Target, a DUF2283 domain-containing protein from a Chloroflexota bacterium: MMVRYDREADAAYVYVSGPIPDGGVAYTEDVSVRGYYERGIDYDAEDRILGYEFLNVSRGVDLSDLPHRDELATLFAERGIRVLGGVEGA

Starting binder, a nanobody (VHH): QVQLVESGGGLVQAGDSLRLACAASGITSSIGLMGWFRQAPGKEREYIARISVTFGSTYYADSVKGRYTISRDNAKNTAYLQMNSLKPEDTANYYCAAFDKSNYNPGSDGYDYWGQGTQVTVSS

Structure prediction before any mutation:
Amino acid sequence: MMVRYDREADAAYVYVSGPIPDGGVAYTEDVSVRGYYERGIDYDAEDRILGYEFLNVSRGVDLSDLPHRDELATLFAERGIRVLGGVEGA
Amino acid sequence: QVQLVESGGGLVQAGDSLRLACAASGITSSIGLMGWFRQAPGKEREYIARISVTFGSTYYADSVKGRYTISRDNAKNTAYLQMNSLKPEDTANYYCAAFDKSNYNPGSDGYDYWGQGTQVTVSS
């Protein structure tokens, strides 16, 4: 699992299983929380998850209900990306 | 491959408005972000704005907030930069750039493709 994080664009893209071929994203599911924590899931034509898109990353990232939640949380902690809800009660 | 072509530049007077366009062609289905940069003579390239293809969500540099608006026509694969209340210090070459989800080779600021630029000159 690998992330491209552009601080100027305030955006991150996570590759779940490696490179995505040209035209390999068949559709995107908008899984934004409250229209504020913008996030999406990219799928191939076989409904396999290819990647995750996160915008406005400086607001903190909501990982709730995502299929790869624990892996994403670990990756974002290593990159210094703040994850919401993942630090409650710590 | 993606090609980006900017248009709409020109000579205008201070206080005028101008609308730039960036048309994307080629294999565009994996473009996730489109952004605008500018470079004035003798200065480093400056990040201005970006728009998400998926969400339409925008982000602006402080230098242009309130005066510039980025938008996108998804059917035409075209991003626009509306520039209002133009000042002589806005004079620059304006460049469009795109982030390609299928290309894990980040360019200089995280964008994979760049246009040739369009000149905007604002006279006092």

The site was a largely acidic surface of strands and loops. Binder CDR3 lay against target R4, Y13 and Y15 and reached D42 and E53, while CDR2 met the region around target D30, E38 and L55. Numbering is sequential along each chain, not an antibody scheme. All structures and effects came from computation, not experiment. Each mutant was compared with the parent sequence, the best design up to that point.

## Mutant 1

L33E/Y59F/F99W/Y104N ranked worse than the starting sequence. Binder W99 added contacts with target A11 and A12, but E33 brought a negative charge near target E53. Binder F59 lost its contact with target D10, and N104 left target M2 and Y15 for P19. Repulsion and lost packing may both have contributed.

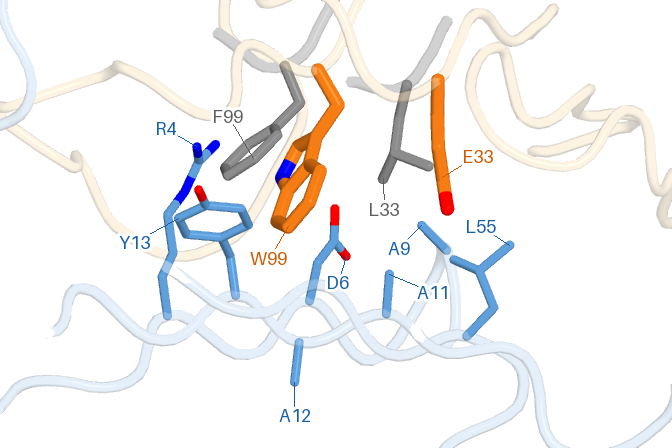
F99W and L33E near target R4, A11, Y13 and L55, with old side chains gray, new ones orange and target residues blue. The close-ups each come from a single predicted structure, whose polar contacts are dashed; the text follows the consensus of the predictions, so the two can differ.

## Mutant 2

T54D/N105A was computed to be favorable and became the parent sequence. The contacts did not explain why. Binder D54 still packed on target T28 but exchanged a hydrogen bond to E53 for like-charge proximity to D42 and E53. Binder position 105 only grazed the target before and after.

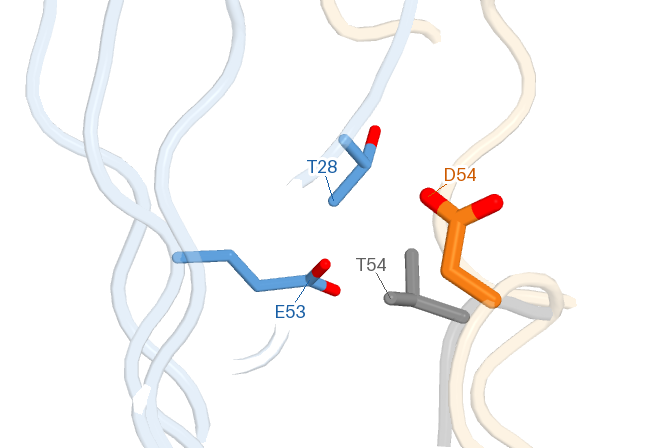
T54D beside target T28 and E53.

## Mutant 3

K101L was predicted to destabilize the complex greatly. In CDR3, leucine preserved the packing on target Y13 and the backbone hydrogen bond to Y15, but lost lysine's salt bridges to target D42 and E53. A positive charge therefore appeared essential between these carboxylates, where a hydrocarbon side chain offers them no partner.

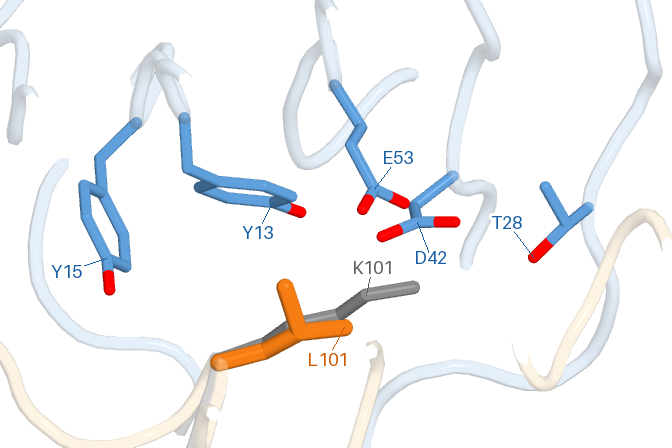
K101L among target Y13, Y15, D42 and E53.

## Mutant 4

P106S scored level with the parent sequence and was not kept. The CDR3 proline had packed on target M2, whereas serine only brushed R4. Binder D109 also lost its contacts with target Y5 and R79, suggesting that these interactions were dispensable.

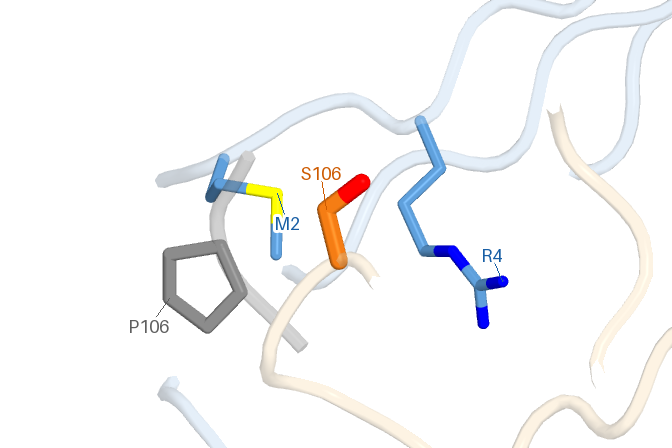
P106S near target M2 and R4.

## Mutant 5

With Y104R, the modelled interaction got much weaker. The CDR3 tyrosine had packed on target M2, Y15, G18 and P19, and arginine gave all this up for a salt bridge to target D22. A flexible charged chain was apparently a poor substitute for a broad ring on this mostly nonpolar patch.

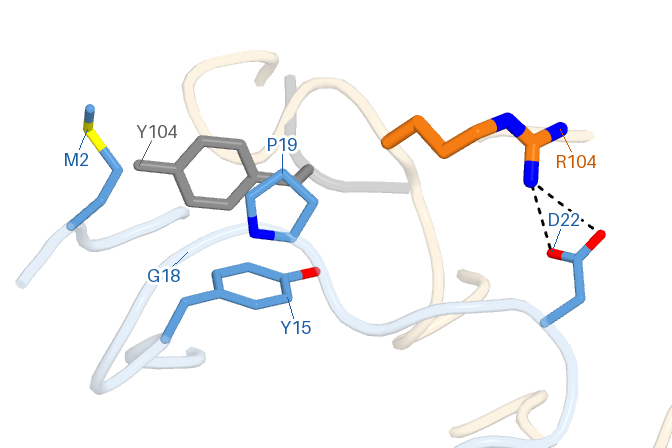
Y104R with target M2, Y15, G18, P19 and D22.

## Mutant 6

G110H/Y111K ranked far worse. In the parent sequence, binder G110 made a backbone hydrogen bond to target R4, and Y111 lay lightly against target D6 and A9. The mutant could not be placed reliably on the target, so its contacts offered no explanation.

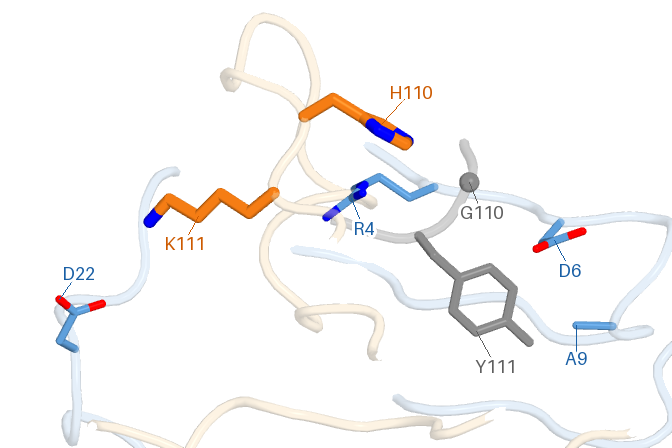
G110H/Y111K laid onto the parent's pose, near target R4, D6 and A9.

## Mutant 7

L33I/N103D/Y104F/P106D was computed to be strongly unfavorable. Binder N103 had made backbone hydrogen bonds to target R4 and Y15, but neither D103 nor D106 held a steady contact. Binder F104 retained only target Y15, and position 33 remained marginal. The added acids may have displaced CDR3, so the missing tyrosine hydroxyl could not be singled out.

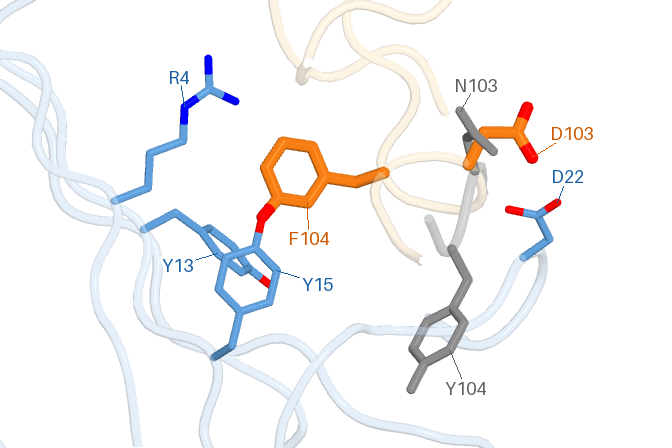
Y104F and N103D near target R4, Y13 and Y15, with the old binder laid onto the new pose.

## Mutant 8

S30N/G32M/D54T/D109S was predicted to stabilize the complex and became the parent sequence. Two CDR1 positions that had hardly met the target now engaged it: N30 hydrogen-bonded to the backbone of target P21 and V25, and M32 packed on target Y13 and E53. The restored binder T54 regained its hydrogen bond to target E53, while S109 gave up contacts with target Y5 and R79. Fuller CDR1 contact and less repulsion were both plausible causes.

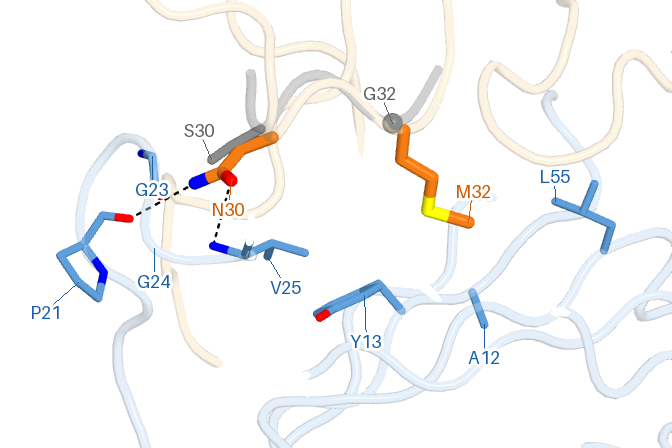
S30N and G32M near target Y13, P21, G23 and V25.

## Mutant 9

S102G left the ranking essentially unchanged, and the parent sequence stayed. Glycine lost the CDR3 serine's hydrogen bond to target D22, but binder S29 formed one to the same residue, perhaps compensating.

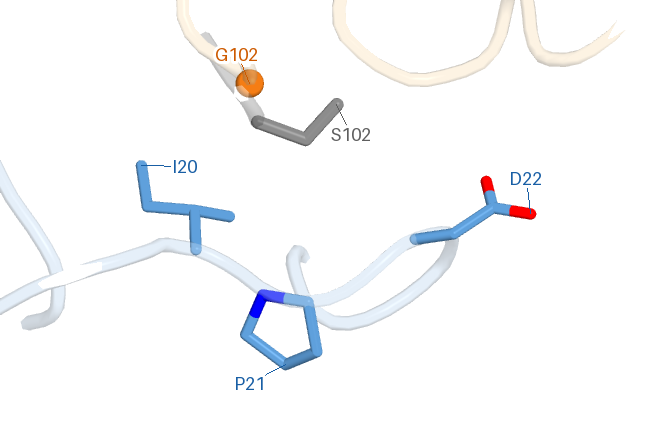
S102G beside target I20, P21 and D22.

## Mutant 10

S57N was computed to be neutral and was not retained. In CDR2, asparagine kept serine's hydrogen bond to target E38 and added packing on E38 and L55. Either small polar side chain seemed adequate, and the extra contact brought no evident benefit.

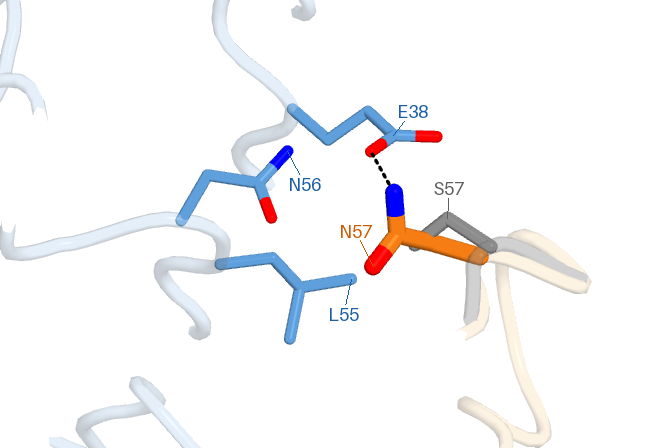
S57N with target E38, L55 and N56.

## Mutant 11

F55Y/Y59D/S109E/G110Q scored far below the parent sequence. Binder Y55 kept most of phenylalanine's packing and added hydrogen bonds to the backbone of target R39 and G40. However, D59 lost the packing on target A9 and D10, E109 had no stable contact, and Q110 lost the backbone bond to target D6. Adding acids near an acidic surface may have been costly, though no mutation was isolated.

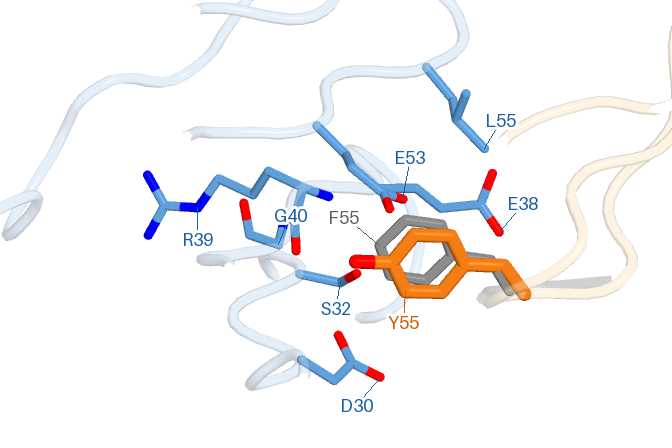
F55Y among target D30, E38, R39, G40 and L55.

## Mutant 12

For R50L/Y104L, the modelled interaction got weaker. Binder L50 still packed on target A9 but could not hydrogen-bond to its backbone as arginine had. Binder L104 kept target M2, Y15 and P19 but lost G18. Binder K101 also lost its salt bridge to target E53, so the cost may have been partly indirect.

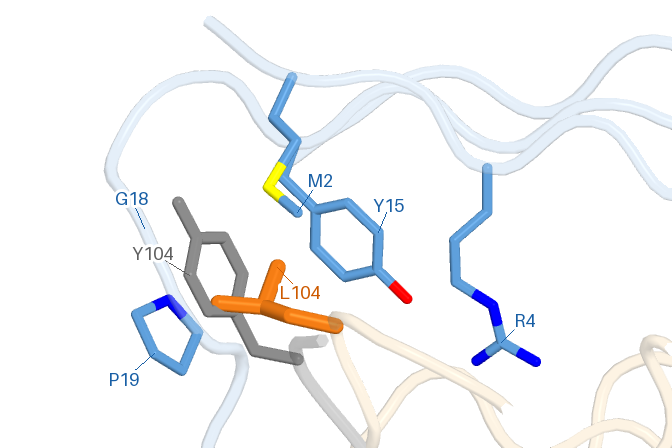
Y104L against target M2, Y15, G18 and P19.

## Mutant 13

Y59T/Y111E ranked about the same, leaving the parent sequence in place. Binder T59 gave up tyrosine's packing on target A9 and D10, and E111 sat near the like charge of target D6. Both looked like losses, and the contacts did not explain why they were tolerated.

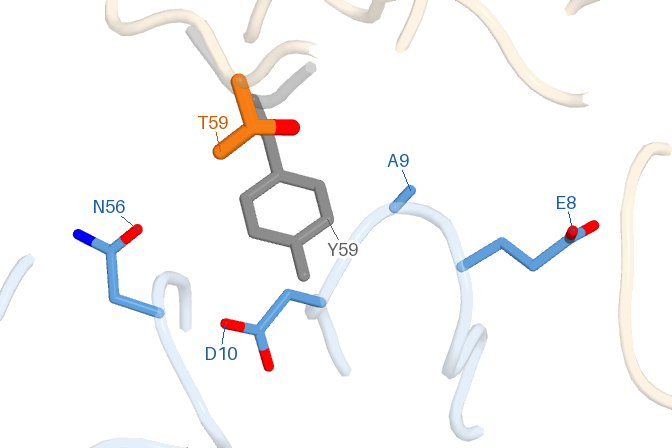
Y59T near target E8, A9, D10 and N56.

## Mutant 14

F55E/F99D/D100V/K101Y was predicted to destabilize the complex severely, and no trustworthy pose emerged. The mutations removed the binder rings that had packed on target L55 and Y13, along with the lysine that paired with target D42 and E53. Given K101L, losing that charge alone could have accounted for much of the decline.

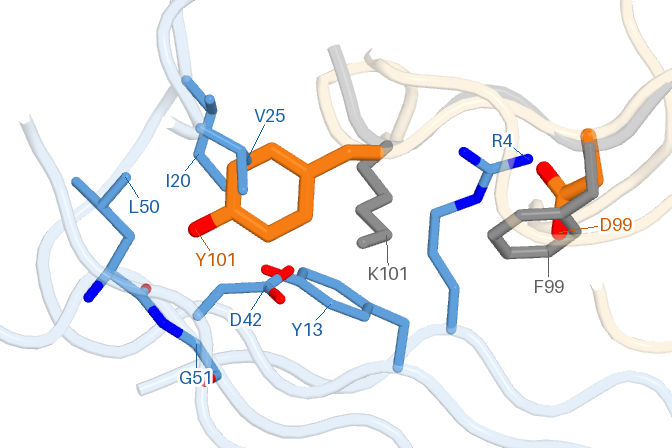
K101Y and F99D laid onto the parent's pose, near target R4, Y13 and D42.

## Mutant 15

Y111F scored above the parent sequence and replaced it. The CDR3 tyrosine had only skimmed target D6 and A9, whereas phenylalanine packed on A9. Binder R50 also gained a hydrogen bond to the backbone of target D10. Removing the hydroxyl probably let the ring settle against the alanine methyl group.

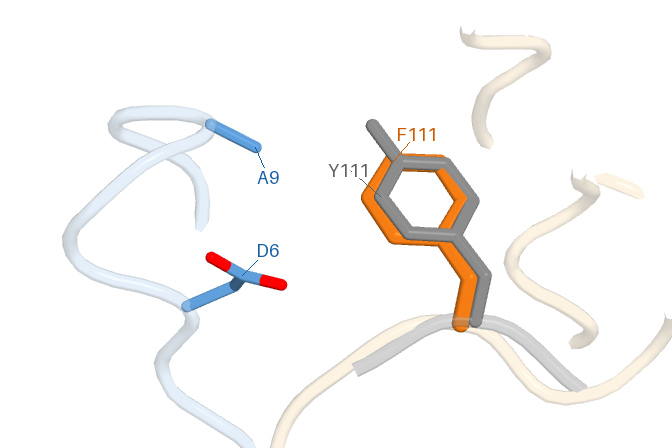
Y111F beside target D6 and A9.

## Mutant 16

G110H made no appreciable difference to the modelled interaction and was not kept. Binder H110 retained the backbone hydrogen bond to target R4 but lost that to D6. This tolerance pointed to Y111K, or the combination, as the problem in mutant 6, although the parent sequence had since changed.

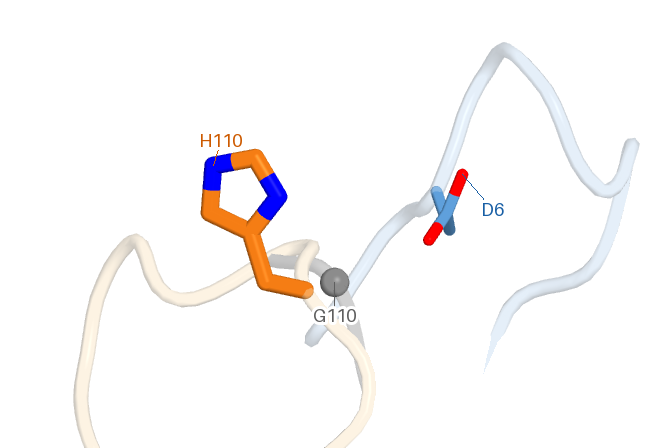
G110H near target D6.

## Mutant 17

N30R/Y104A ranked far worse. Binder R30 traded asparagine's hydrogen bond to the backbone of target P21 for a salt bridge to D22. Binder A104 still touched target Y15 and P19 but no longer reached M2 or G18. As with Y104R, a salt bridge to D22 apparently failed to offset lost packing, though here the mutations could not be separated.

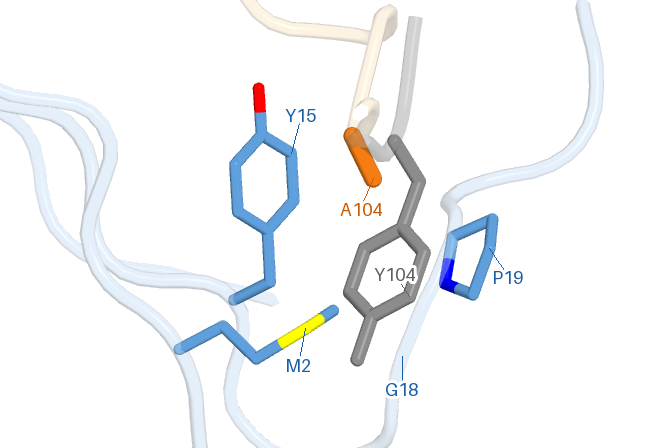
Y104A with target M2, Y15, G18 and P19.

## The final design and the target's preferences

The best design was mutant 15, which carried S30N/G32M/N105A/D109S/Y111F and ranked far better than the start, with a confidently predicted interface.

Final sequence: QVQLVESGGGLVQAGDSLRLACAASGITSNIMLMGWFRQAPGKEREYIARISVTFGSTYYADSVKGRYTISRDNAKNTAYLQMNSLKPEDTANYYCAAFDKSNYAPGSSGFDYWGQGTQVTVSS

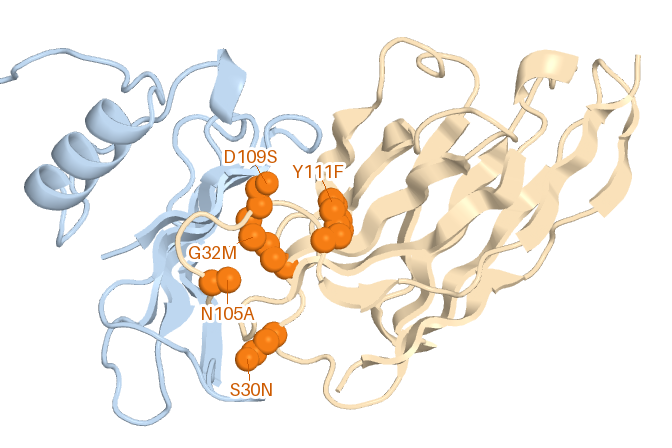
The final complex, with the target pale blue, the binder pale orange and side chains differing from the start as orange spheres.

The predictions most clearly favored two CDR3 side chains: a positively charged K101 between target D42 and E53, and the broad ring of Y104 over target M2, Y15, G18 and P19. Every mutant that replaced either ranked worse. Phenylalanine was preferred to tyrosine at binder position 111, against target A9. In CDR1, the predictions favored a hydrogen-bonding N30 and a space-filling M32, though these were introduced only as part of a group.

Binder F55, F99 and R50, and the CDR3 backbone bonds to target R4 and Y15, also carried the modelled interface, but their individual contributions were not established. Binder positions 57, 102, 106 and 110 each tolerated a single substitution.

The predictions argued against neutralizing binder position 101 or trading packing for a salt bridge to target D22. Most mutants that added acidic residues also ranked worse, but those containing T54D and Y111E were exceptions, so extra negative charge was a risk to be judged position by position.